# Side-chain swaps in a minibinder for a bacterial antitoxin

The target is a bacterial antitoxin: MDALTYSYTRQHLTAVMDQVNEDRAPVLVTRQNGKPVVMMSLDDYNALEETAYLLRSPENARRLAASIEQLRRGGGQARELDEGNETPDAD

The starting minibinder is: SDNAEIKYYFLAVIVARPGTPEINKIASKIYEFAIELAEKNGQKQAAEFIKEQFEEFQKEIAQ

All structures and effects on binding described here come from computational prediction rather than measurement.

## Round 1: F10V

Q: If the binder takes the swap F10V, what happens to predicted binding?

A: It increases greatly. On the binder's first helix, phenylalanine touches target V38, M40 and L48, while valine touches M40, Y45 and L48. The binder shifts, giving up some contacts as its N3 hydrogen-bonds to the backbone of target P26 and its I6 moves from target M1 to V27 and V38. The smaller side chain may permit a better seating. This variant becomes the parent sequence, the best so far and the basis for further swaps.

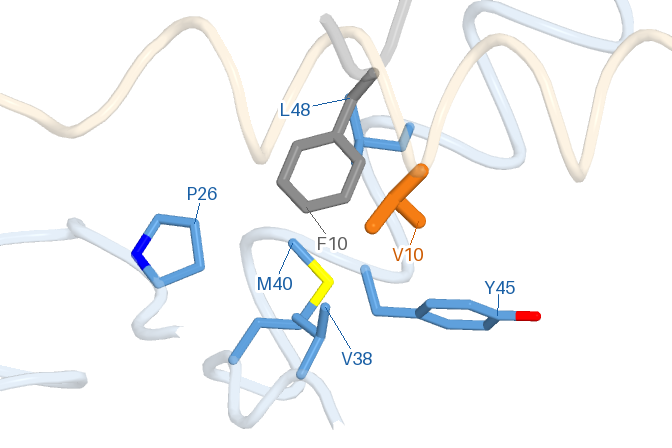
F10V, with the old side chain gray, the new one orange, and target P26, V38, M40, Y45 and L48 blue. These views use one predicted model apiece and draw its polar contacts as dashes; some don't hold up in repeat predictions, and the text doesn't count them.

## Round 2: V10L

Q: Is V10L predicted to give the target a stronger partner than the parent sequence?

A: No, a much weaker one. Leucine keeps target L48 but trades M40 and Y45 for V38, and binder K7 loses its salt bridge to target D44. Like phenylalanine, leucine may be too bulky here. V10 stays.

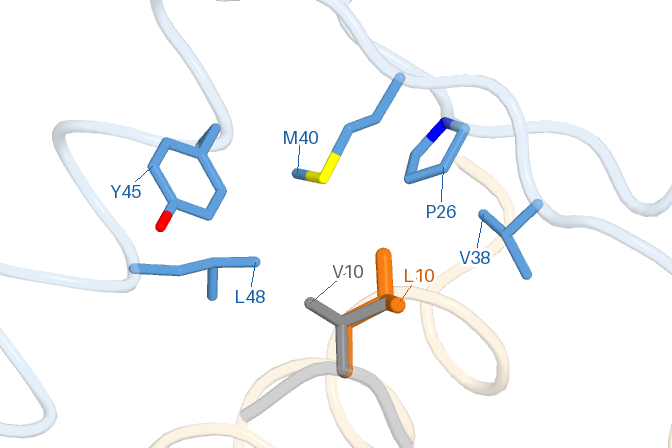
V10L among target V38, M40, Y45 and L48.

## Round 3: K44N

Q: Is modelled binding gained or reduced with K44N?

A: Neither; it is about the same. This third-helix residue hydrogen-bonds to target D2 through its own backbone in both versions, which probably explains the tolerance. The parent sequence keeps K44.

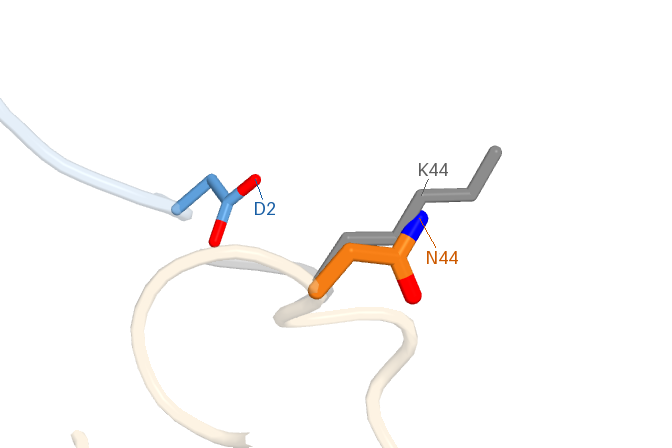
K44N beside target D2.

## Round 4: L11P/F33L/E36D

Q: What happens to predicted binding with L11P/F33L/E36D?

A: It drops sharply, and the binder cannot be reliably placed. In the parent sequence, L11 touches target T51 and A52, F33 rests against target I68, L71 and R72, and E36 pairs with that arginine's charge. Proline may disrupt the first helix, and the shorter second-helix replacements may not reach their partners. None of the swaps is kept.

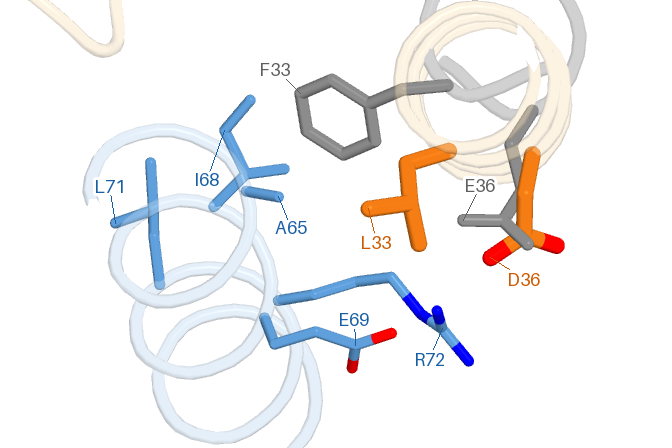
F33L and E36D near target I68, L71 and R72.

## Round 5: I26L

Q: Should we expect a stronger partner from I26L?

A: Yes, a stronger one is predicted. On the second helix, isoleucine touches target A61, and leucine also reaches target L55. Binder L37 picks up target A78 as well. The two side chains are equal in size, so branching is the likely difference. I26L joins the parent sequence.

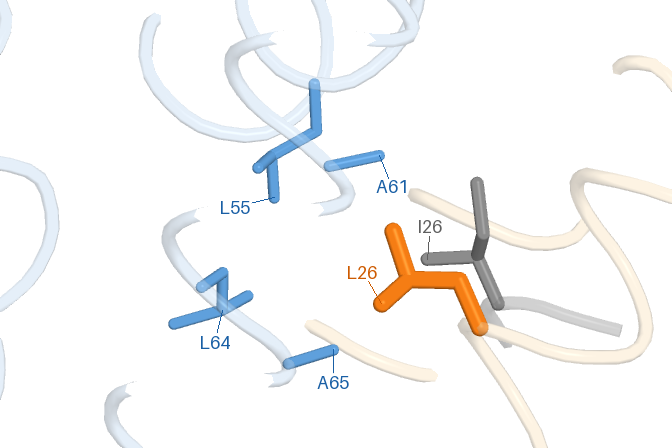
I26L with target L55, A61, L64 and A65.

## Round 6: N3V/V10L/F49T

Q: Is computed binding gained or reduced with N3V/V10L/F49T?

A: Greatly reduced, with no dependable arrangement of the complex. Valine lacks the polar side chain of binder N3, and threonine offers target L28 and P36 less nonpolar surface than binder F49 does. V10L already fares badly alone, but each swap's share here is unknown. The parent sequence stands.

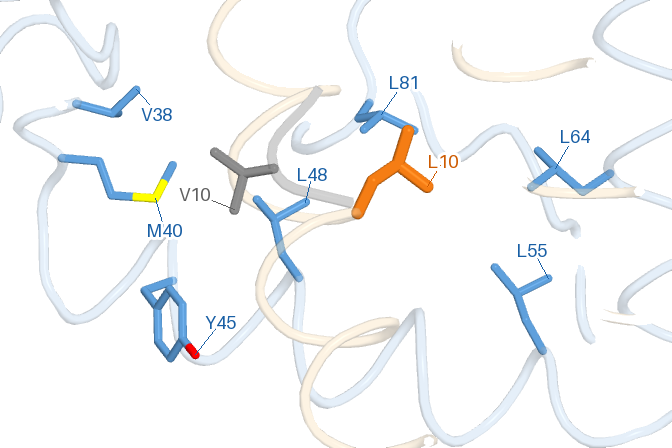
V10L, laid onto the earlier design's pose, near target V38, M40, Y45 and L48.

## Round 7: Y9R/I23F/F49L

Q: Suppose Y9R/I23F/F49L goes in. How does predicted binding respond?

A: It falls steeply, leaving the binder's position uncertain. In the parent sequence, Y9 lies against target V38, F49 covers target L28 and P36, and I23 only grazes target L55. Removing aromatic rings from beside the target's nonpolar strands is a plausible cause, though no swap is isolated. All are dropped.

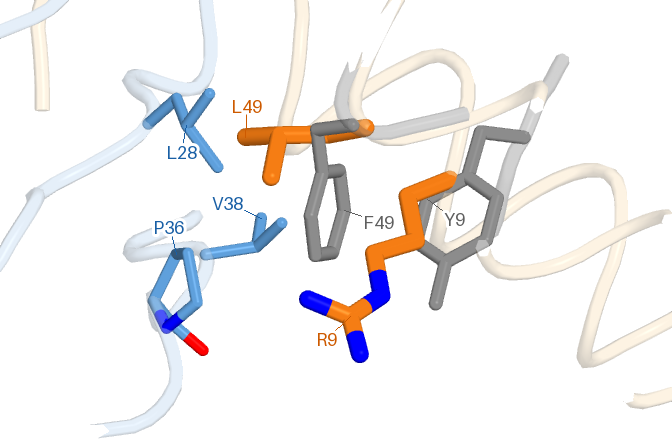
F49L and Y9R, laid onto the earlier design's pose, with target L28, P36 and V38.

## Round 8: I6L/I14L/I23Q

Q: Does I6L/I14L/I23Q make a stronger predicted partner than the parent sequence?

A: Yes, a stronger one. On the second helix, Q23 rests against target R56, where a polar side chain may be more suitable. On the first, L6 keeps target P26, V27 and L28 but releases V38, while L14 keeps target Y45, L48 and E49 but releases A52. Binder F49 now reaches target V38, and binder V15 replaces L26 against target L55. The swaps share the credit and enter the parent sequence together.

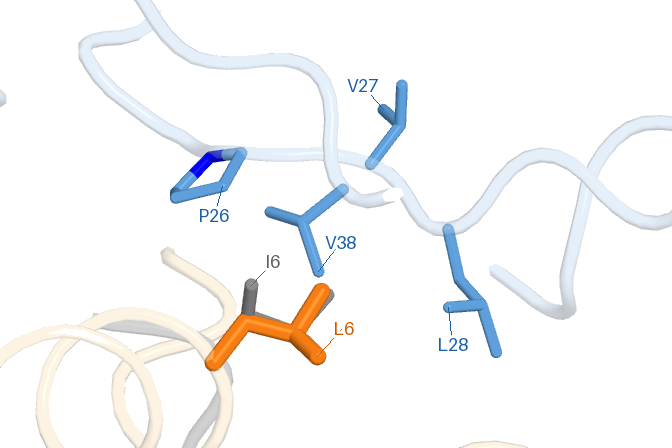
I6L beside target P26, V27, L28 and V38.

## Round 9: L14F

Q: Is predicted binding gained or reduced with L14F?

A: Neither; it barely changes. The ring keeps leucine's contacts and adds target A52, but binder V10 loses target Y45, so the effects may cancel. L14 stays.

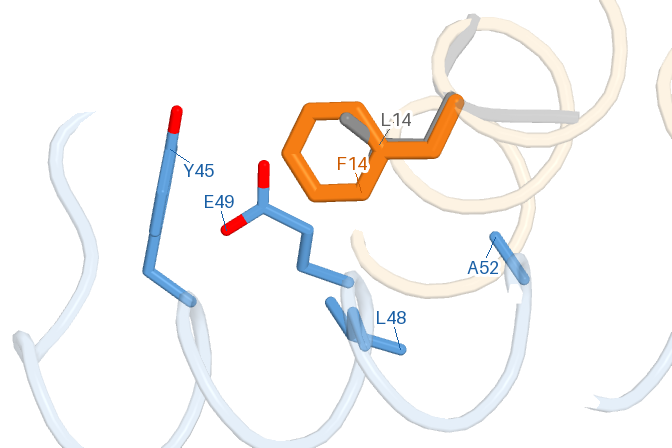
L14F among target Y45, L48, E49 and A52.

## Round 10: N3S/K7R/Q23R

Q: What does N3S/K7R/Q23R do to modelled binding?

A: It decreases greatly, and no trustworthy pose emerges. In the parent sequence, N3 and K7 hydrogen-bond to the target backbone at P26 and R24 respectively, and K7 forms a salt bridge with target D44. Different side-chain lengths could spoil that geometry, while binder R23 might repel target R56. Nothing carries forward.

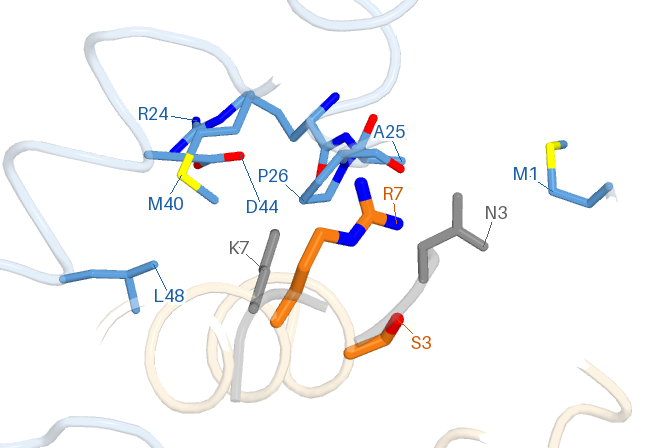
K7R and N3S, laid onto the earlier design's pose, near target R24, P26 and D44.

## Round 11: S1Q/L11F/Q43R

Q: Is the target expected to find a stronger partner in S1Q/L11F/Q43R?

A: No, a far weaker one. Binder F11 adds target L48 and L64 to leucine's contacts, but binder V15 loses target L55 and binder I30 loses target L64. The ring may crowd its neighbours. Binder loop positions 1 and 43 make little contact before or after, yet either swap could contribute. The parent sequence is unchanged.

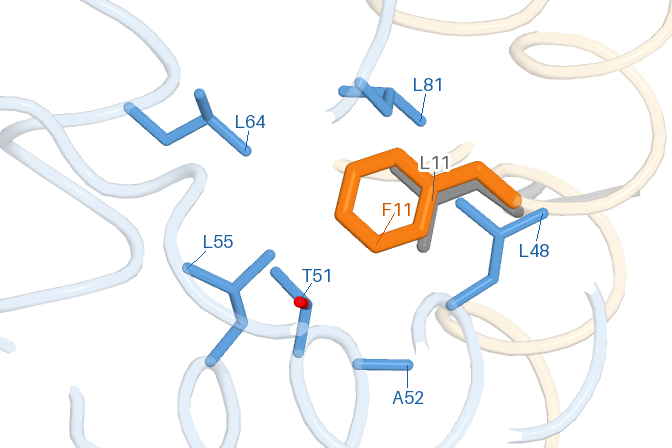
L11F with target L48, T51, A52, L55 and L64.

## Round 12: Q43I

Q: Is computed binding gained or reduced with Q43I?

A: Sharply reduced, and the binder has no convincing placement. Its Q43 only brushes target M1 and D2, so the contacts do not explain the result. Q43 stays.

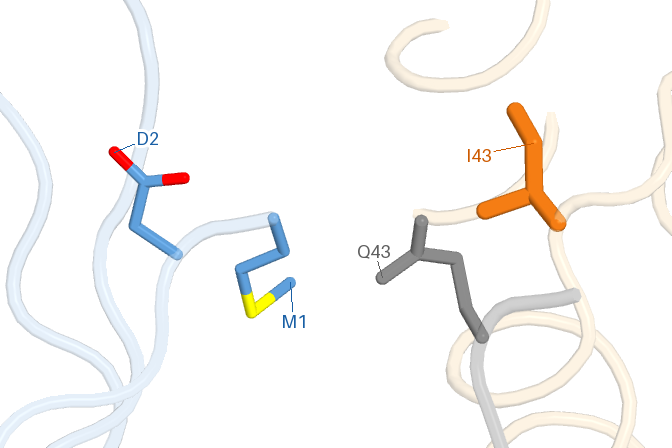
Q43I near target M1 and D2.

## Round 13: Q45I

Q: With Q45I introduced, what happens to predicted binding?

A: It more or less stays put. On the third helix, glutamine touches target A3. Isoleucine keeps that contact and adds packing and a backbone hydrogen bond with target D2, perhaps worth little so near the chain's end. The parent sequence keeps Q45.

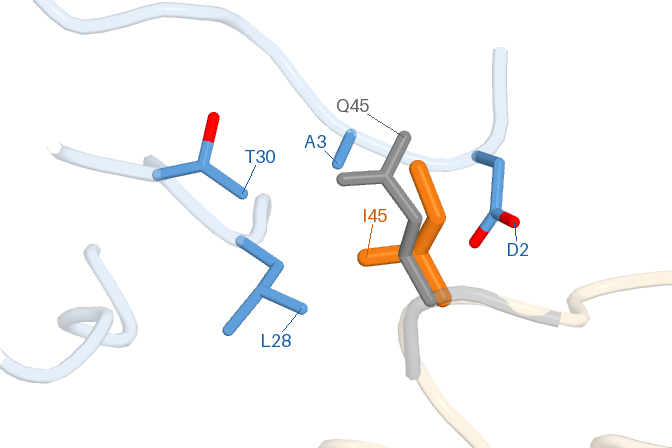
Q45I with target D2, A3, L28 and T30.

## Round 14: N3R

Q: Does N3R give the target a stronger modelled partner?

A: No, a much weaker one, whose pose is unreliable. Binder N3 sits in a loop against target P26, hydrogen-bonding to its backbone. Long, charged arginine probably cannot reproduce that close fit. N3 stays.

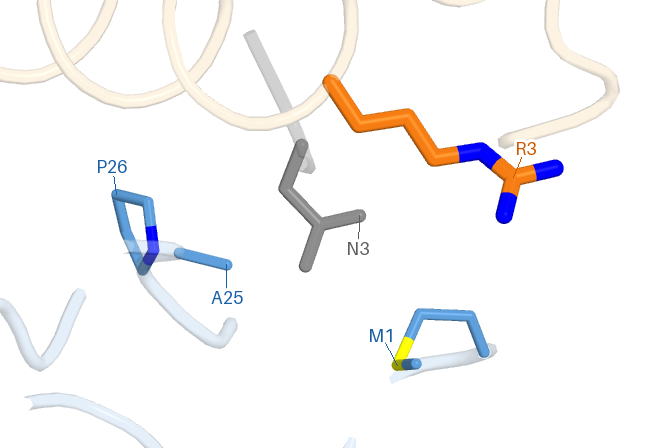
N3R, laid onto the earlier design's pose, beside target M1, A25 and P26.

## Round 15: L6Q/V10I/P18I

Q: Is predicted binding gained or reduced with L6Q/V10I/P18I?

A: Reduced. Binder Q6 holds target P26 but loses V27 and L28, while binder I10 and I18 keep their predecessors' partners. Binder V15, Q23 and F49 also shed contacts, although others appear elsewhere. A polar side chain facing a nonpolar strand is a likely culprit, but L6Q is not tested alone. The parent sequence stands.

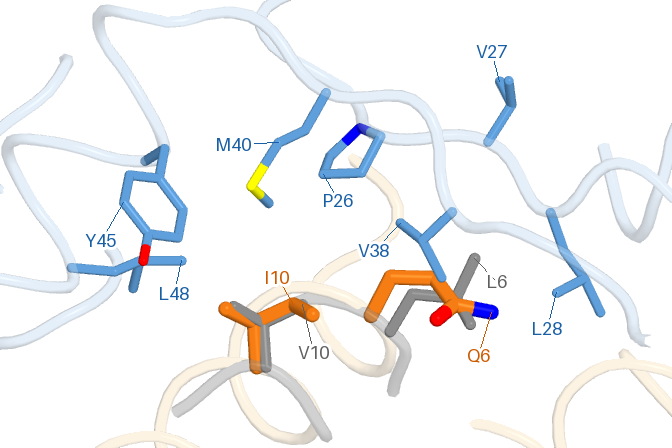
V10I and L6Q with target P26, V27, L28, M40, Y45 and L48.

## Round 16: N3S/F33Y/Q45V

Q: What becomes of computed binding with N3S/F33Y/Q45V?

A: It decreases greatly, with no clear docking position. Serine may be too short to reach the backbone of target P26, and tyrosine adds a hydroxyl near nonpolar target I68 and L71. Binder position 45 tolerates isoleucine, so valine seems less suspect. None is kept.

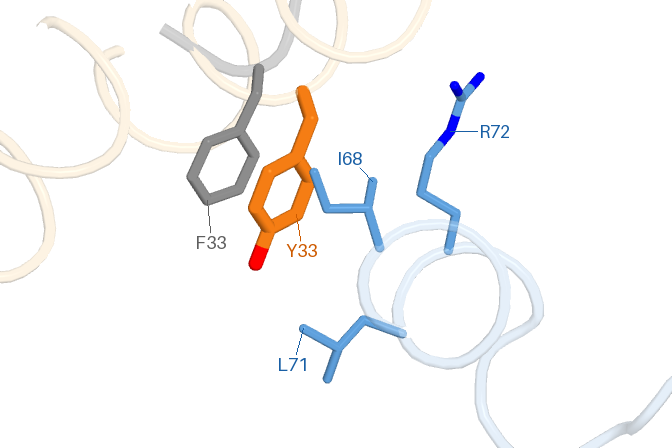
F33Y against target I68, L71 and R72.

## The best design and what this target wants

The round 8 variant ranks highest, with predicted binding far better than the start: SDNAELKYYVLAVLVARPGTPEQNKLASKIYEFAIELAEKNGQKQAAEFIKEQFEEFQKEIAQ

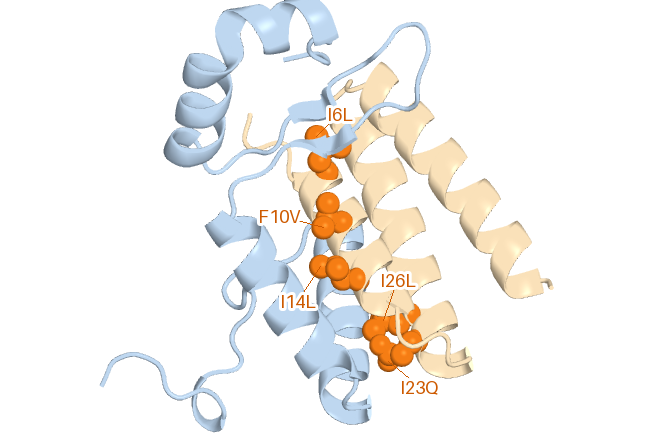
The whole final complex, target pale blue and binder pale orange, with I6L/F10V/I14L/I23Q/I26L as orange spheres.

The predictions favor a nonpolar face of modestly sized side chains on the binder's first helix. Compact V10, against target M40, Y45 and L48, has the clearest support. Binder L6 covers target V27 and L28, while L11, L14 and V15 line the target's helical stretch from Y45 to L55. On the second helix, leucine is preferred to isoleucine at position 26. Binder aromatics Y9 and F49 meet the target's strands, and F33 meets target I68 and L71, though these rings are only changed alongside other swaps.

Around that face, the favored design keeps polar partners: binder N3 for the backbone of target P26, K7 for target R24 and D44, Q23 for target R56, and E36 for target R72. K44N, L14F and Q45I make little difference. The predictions argue against leucine or phenylalanine at binder position 10, arginine at 3 and isoleucine at 43, and, more tentatively, against glutamine at 6 and proline or phenylalanine at 11.